The starting design was a nanobody directed at a bifunctional inhibitor/plant lipid transfer protein/seed storage helical domain-containing protein from Pentapetalae.

Target sequence: MKGGKSWGVMVVLVVLLLGMWEVKTGSAAPSAAECKEERRLAINACKPVVYGKDPSPACCERARVTHIECVCPVITPKLAALIDVNRAVRLIEGCGRKVPRHYKCGSITTP

Starting nanobody: QVQLVESGGGMVQPGGSLRLSCAASGFTFGDYSMSWVRRAPGKGPEWVSYIWGSSSNIDYADSVKGRFTISRDNAKNTLYLQMNSLKPEDTALYYCARFPNGIFKSAIPIWGQGTQVTVSS

This is the structural model for those sequences.
């Protein structure tokens, strides 16, 4: 009986650790509140890019981690008409995130 | 006032080399991506290469890969294009451009006046 109790605790700890190491990307959709916060963080970090400057390291971090489910729905036809999609793709890929070809994201489609 | 001034163009035989320079002033040079664009006689502009302000992201048109090298010296506010193994089809007016990384169409490039490169056999 001595090893059974210790082994049970070890099994529970291993299961909890494995559960904590779930693939985070795409495993659960962010809530509306989480999406609002993600958009706020991305806008604040990437503001200089609006003026044509290169993205900062903080902006690139937001470009890598922001959920497309939080961004694509807010790209309306009016906003899409103002966006240079080729520049947007180039910026995101330059920050280290792969952009799928021919992907519809709101009112824009990647080339 | 933003200024871009290209230099280093000239005539060269096929297989030769040239180094173009672009002196920048009037803005924080290291905050902006830079590009080389060329316009051959009778043709529209052709993008050649770009480099981020940090130099961490560089790309080339397929027609020049392996022959041309873009670089920058942010301490001297200068952009460079090393052109090796030049071909007659590289004959063009070469422009330096401040290339916007902005995602909006309203962000426009700023252009220099260009420097002529002529590769004659």
């Amino acid at each position: 009986m001595k090893g059974g109790k210790s082994w049970g605790v070890m099994v529970v700890l291993v299961v909890l650790l494995l559960g904590m190491w779930e693939v985070k990307t795409g495993s659960a959709a962010p809530s509306a509140a989480e999406c609002k916060e993600e958009r706020r963080l991305a806008i604040n970090a990437c503001k200089p890019v609006v003026y044509g400057k290169d993205p900062s390291p903080a902006c690139c971090e937001r470009a890598r981690v922001t959920h497309i489910e939080c961004v694509c729905p807010v790209i309306t036809p009016k906003l899409a008409a103002l966006i240079d999609v080729n520049r947007a793709v180039r910026l995101i890929e330059g920050c280290g995130r792969k952009v799928p070809r021919h992907y519809k994201c709101g009112s824009i489609t990647t080339p | 006032q933003v200024q871009l001034v290209e230099s280093g163009g000239g005539m060269v035989q096929p297989g030769g080399s040239l180094r173009l320079s672009c002196a920048a002033s009037g803005f924080t040079f290291g905050d902006y991506s830079m590009s080389w664009v060329r316009r051959a006689p009778g043709k529209g502009p052709e993008w050649v290469s770009y480099i981020w302000g940090s130099s961490s992201n560089i790309d080339y048109a397929d027609s020049v890969k392996g022959r041309f090298t873009i670089s920058r010296d942010n301490a001297k506010n200068t952009l460079y294009l090393q052109m090796n193994s030049l071909k007659p089809e590289d004959t063009a007016l070469y422009y330096c451009a401040r290339f916007p990384n902005g995602i909006f169409k309203s962000a426009i490039p700023i252009w220099g006046q260009g420097t002529q490169v002529t590769v004659s056999s």

All structures and binding outcomes here were computed, not measured. Numbering runs sequentially along each chain and follows no antibody scheme.

CDR1 lay along a target loop, with binder D31 forming a salt bridge to K53 and binder S33 hydrogen bonding to D54. In CDR2, W52 rested against target P55, C60 and G94. CDR3 reached from the same loop to target A81 through A88, making several backbone hydrogen bonds. This nanobody served as the first working design, the best so far against which a variant was judged.

The first substitution, I103Y, replaced a CDR3 isoleucine that touched target A88 and shared a backbone hydrogen bond with D84. Where it was made, predicted affinity fell steeply. No reliable pose emerged; possibly this spot tolerated a polar hydroxyl poorly.

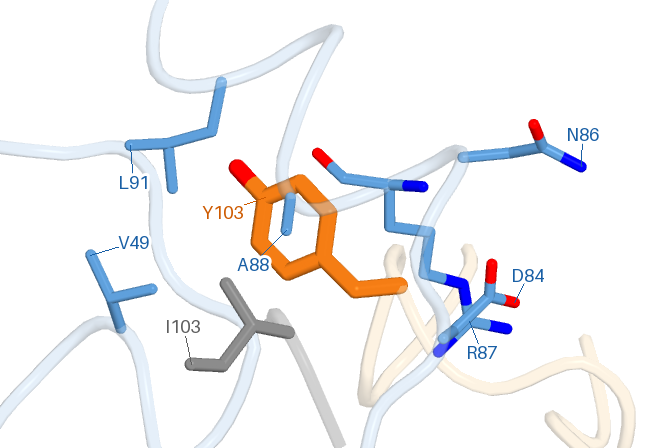
I103Y near target D84, R87 and A88, with the old side chain gray, the new one orange and target residues blue. Dashes in these pictures mark polar contacts in a single prediction; some don't hold up in repeat predictions, and the text doesn't count them.

A107L enlarged a CDR3 alanine whose backbone hydrogen bonded to target R87. With it, the binder was predicted to grip the target better. Leucine kept that bond and reached target Y51 and G52, probably burying loop surface that alanine could not cover. This became the working design.

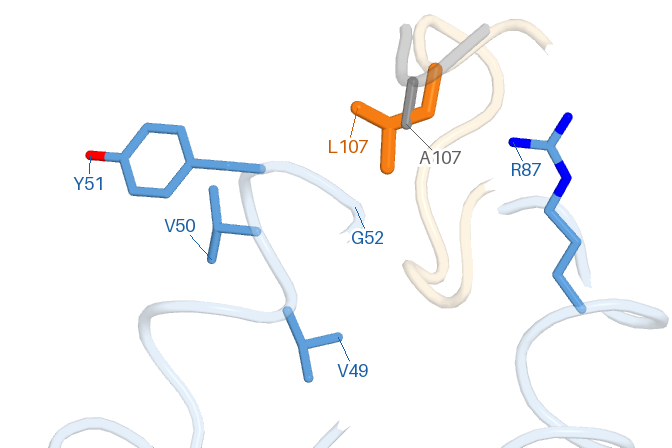
A107L beside target Y51, G52 and R87.

F104Y added a hydroxyl to a CDR3 residue that contacted target L82 and I83 and bonded through its backbone to R87. In its presence, modelled binding appeared diminished. Tyrosine retained L82 and R87 but lost I83, suggesting that these nonpolar neighbours preferred a plain ring.

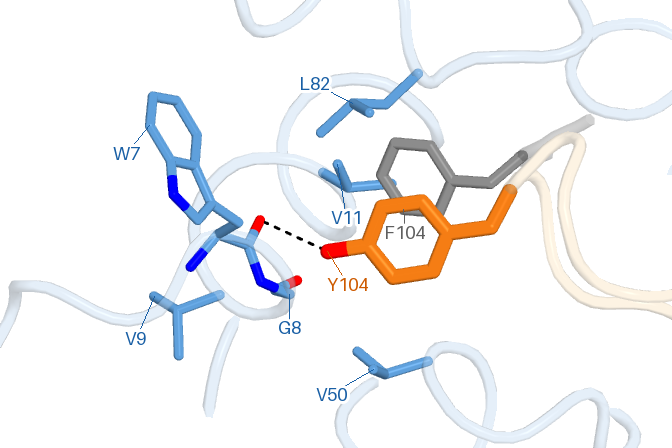
F104Y among target V11, V50 and L82.

I103W replaced the isoleucine, now touching target I83 as well as A88. In this variant, predicted recognition was poorer than in the working design. Tryptophan added contacts with target V11, V12, V15, V49 and L91, including a hydrogen bond to the V11 backbone. However, binder F104 lost target I83 and binder L107 lost target G52, so the large ring may have displaced its neighbours.

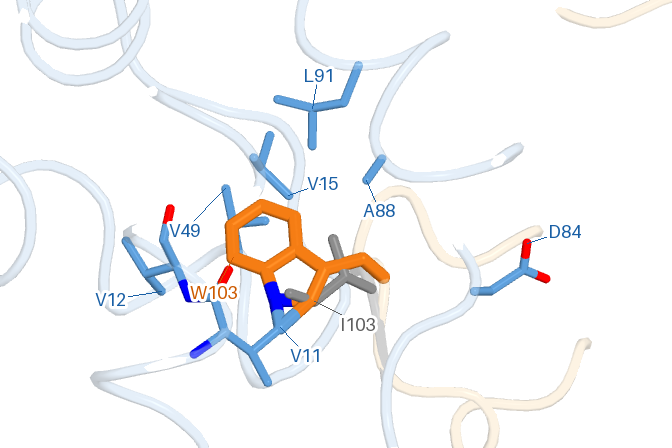
I103W among target V11, V15, V49 and A88.

Y32H changed the CDR1 tyrosine lying against target G52 and K53. Where it was made, computed affinity was essentially preserved. Histidine kept the K53 contact, and binder W52 gained target L91. A smaller aromatic ring apparently sufficed, but the working design retained tyrosine.

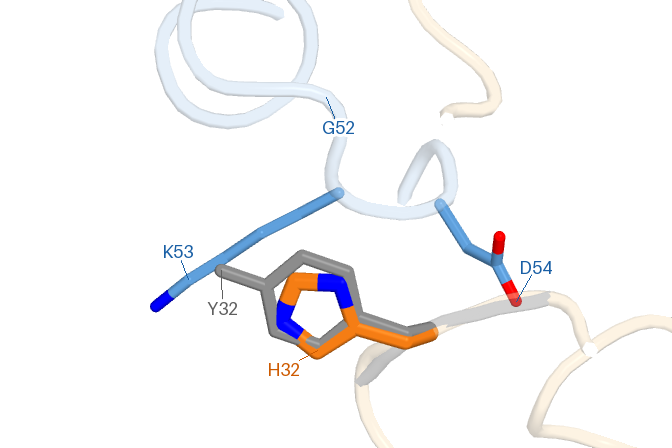
Y32H beside target G52, K53 and D54.

L107D put a carboxylate where leucine covered target Y51 and G52. With it, the binder was expected to hold the target less well. Only the backbone bond to target R87 remained at this position, which suggested that nonpolar packing mattered more than an opposite charge near that arginine.

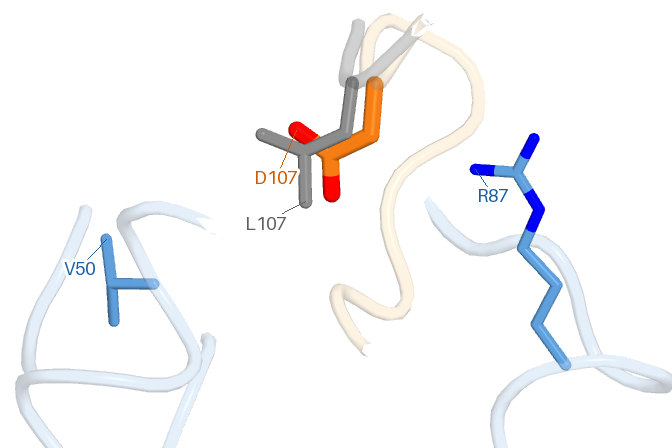
L107D near target V50 and R87.

L107T exchanged the same loop-covering leucine for a short, polar residue. In its presence, predicted binding was weaker. Threonine added a hydrogen bond to target R87 but reached neither Y51 nor G52, and the bond seemingly did not repay the lost packing.

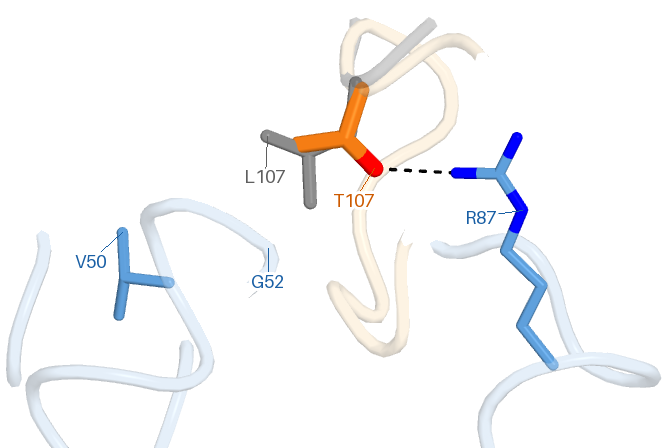
L107T near target V50, G52 and R87.

Y32D replaced the ring against target G52 and K53 with a short acid. In this variant, computed recognition was far poorer than in the working design. The complex could not be placed with confidence. Lost ring packing and repulsion from target D54 were plausible causes.

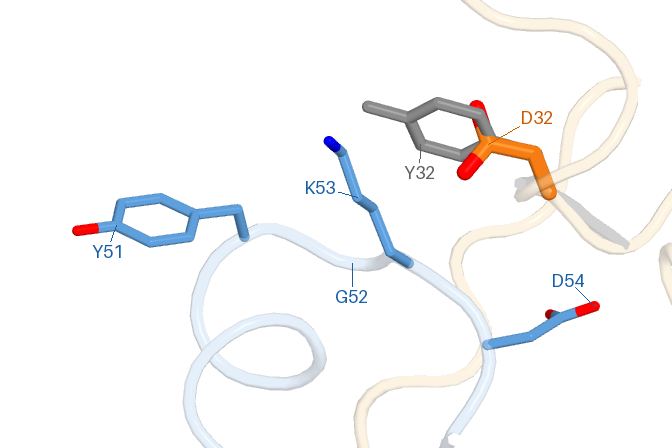
Y32D near target G52, K53 and D54.

N57T altered a CDR2 asparagine that only grazed target G94. Where it was made, predicted affinity held about level. Threonine hydrogen bonded to the G94 backbone while binder W52 lost target D54, perhaps an even trade. The substitution was not carried forward.

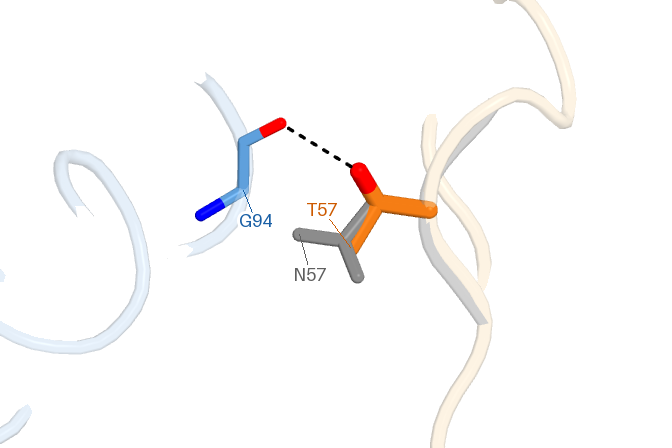
N57T beside target G94.

I103P introduced proline where isoleucine touched target I83 and A88 and bonded to the D84 backbone. With it, the modelled grip on the target improved. Proline kept A88 and the D84 bond but gave up I83, so contacts did not explain the gain. Its ring may have held CDR3 in a suitable shape. The working design now carried A107L and I103P.

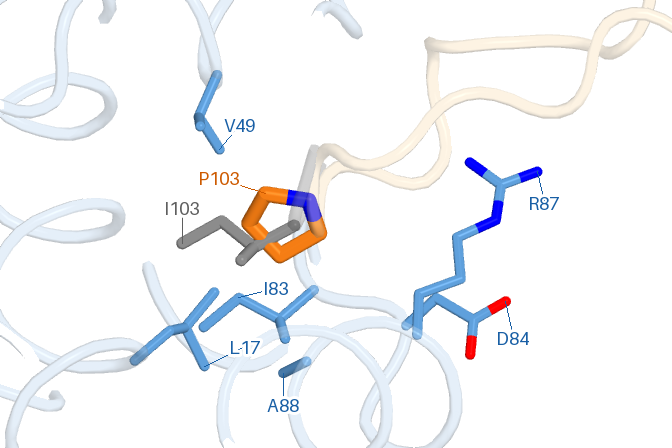
I103P near target I83, D84 and A88.

P103R placed arginine where proline met target A88 and D84. In its presence, predicted binding appeared greatly diminished. No dependable pose was found; a long, charged chain probably suited this site poorly and removed proline's restraint.

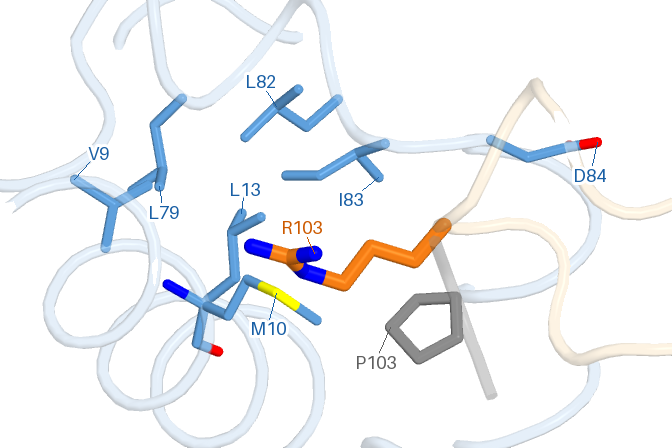
P103R near target L82, I83 and D84.

P103K exchanged that same proline beside target A88 for lysine. In this variant, predicted recognition fell far below that of the working design. The pose was again uncertain, consistent with a site that disfavoured flexible, positive side chains despite the nearby target D84.

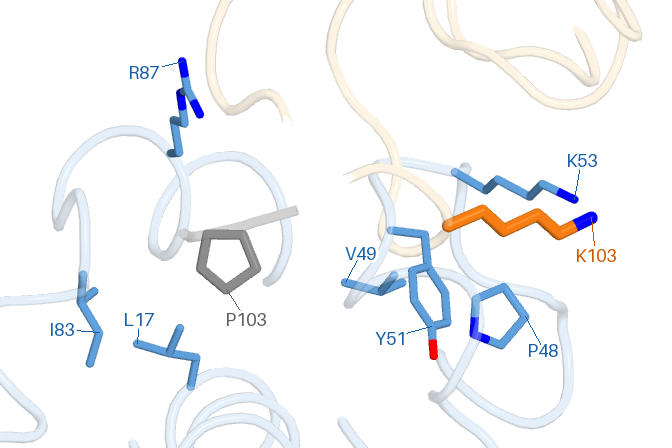
P103K near target V49, I83 and R87.

K105I replaced a CDR3 lysine that lay along target L82, I83 and D84 and hydrogen bonded to the backbones of A81 and L82. Where it was made, computed affinity dropped. Isoleucine kept all but the A81 bond, and binder F104 lost target V50. Lysine's amine may have supplied an anchor that a hydrocarbon could not.

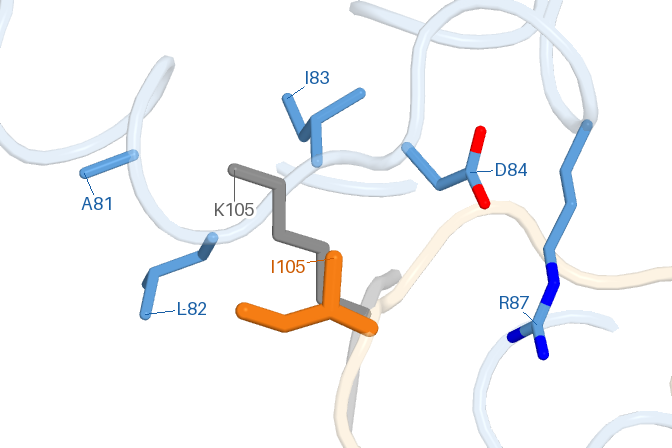
K105I alongside target A81, L82, I83 and D84.

Y32N put a small, neutral amide in place of the ring on target G52 and K53. With it, the binder was predicted to grip less well. Asparagine merely brushed target G52 and D54. Taken with histidine and aspartate, this pointed to a preference for an aromatic face against target K53.

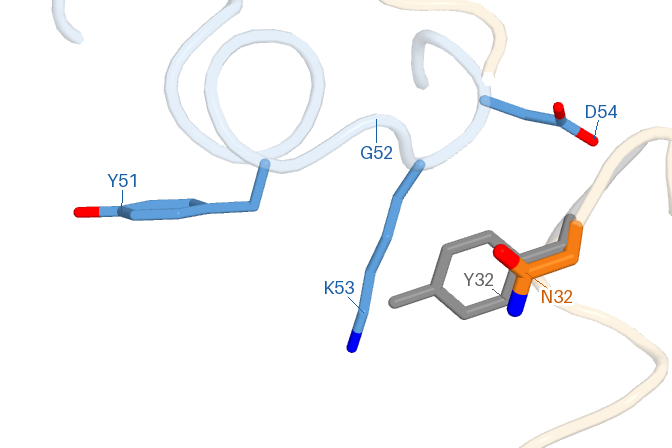
Y32N beside target G52, K53 and D54.

W52H changed the CDR2 tryptophan then spanning target D54, P55, C60, G94 and C95. In its presence, modelled binding appeared sharply reduced. There was no trustworthy pose to inspect, but histidine was probably too small and polar to cover this broad patch.

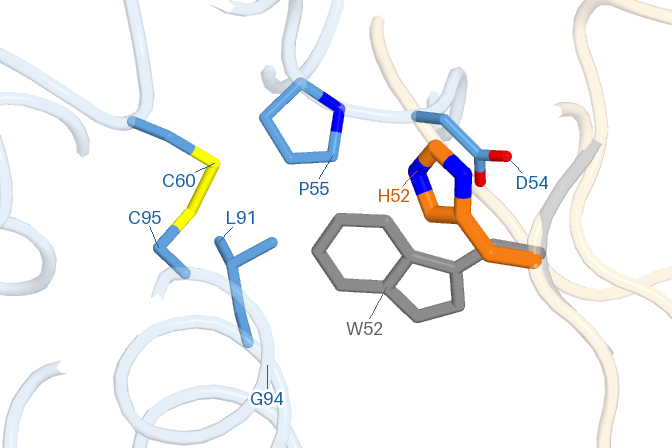
W52H near target P55, C60, G94 and C95.

F99T replaced a CDR3 phenylalanine that had touched target R90 at the start but now had no consistent partner. In this variant, predicted recognition was improved over the working design. Threonine only skimmed target G52, leaving the gain unexplained by direct contacts; less bulk at the base of CDR3 may have let the loop settle. F99T joined the working design.

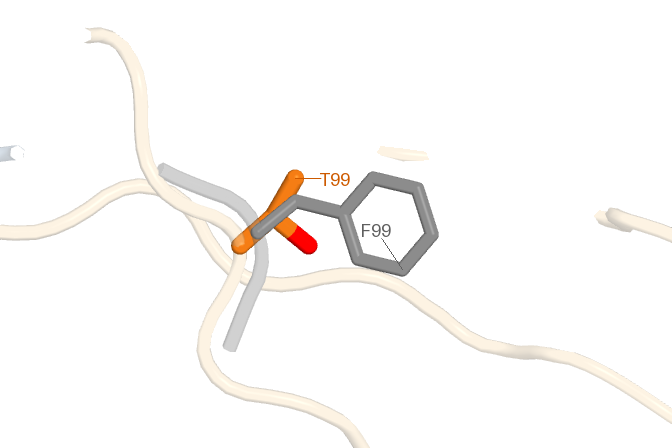
F99T, with no target residue close enough to be drawn.

G102Q added a side chain to a CDR3 glycine in faint contact with target V49, G52 and R87. Where it was made, expected affinity plunged. Glutamine pressed against V49 and G52, while binder L107 lost its own contact with G52. The position may have needed glycine's small size or backbone freedom.

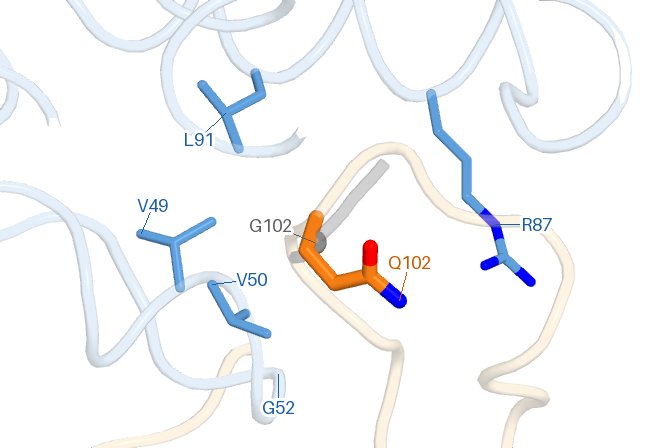
G102Q among target V49, G52 and R87.

The best design overall combined F99T, I103P and A107L. It was predicted to bind far better than the start, with a confidently modelled interface.

Final nanobody: QVQLVESGGGMVQPGGSLRLSCAASGFTFGDYSMSWVRRAPGKGPEWVSYIWGSSSNIDYADSVKGRFTISRDNAKNTLYLQMNSLKPEDTALYYCARTPNGPFKSLIPIWGQGTQVTVSS

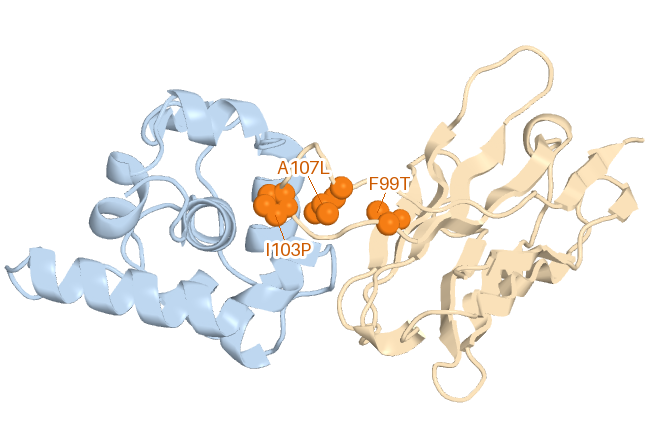
The whole final complex, with the target pale blue, the binder pale orange and side chains that differ from the start as orange spheres.

The predictions favoured a binder that held both the target's G52 to P55 loop and its A81 to A88 stretch. On the loop side, they preferred an aromatic ring at binder position 32, tryptophan at 52 and leucine at 107, alongside polar contacts from binder D31, S33, G53 and N101, which were never varied. Along the other stretch, they preferred compact proline at binder position 103, phenylalanine at 104 and lysine at 105. Threonine at 99 and glycine at 102 were favoured despite making little contact.

The changes to avoid, by these predictions, were charged or aromatic residues at 103, short polar residues at 32 or 107, a smaller polar ring at 52, a hydroxyl at 104, loss of the amine at 105 and added bulk at 102. Extra contacts or hydrogen bonds offered no predicted benefit when they cost the packing already in place.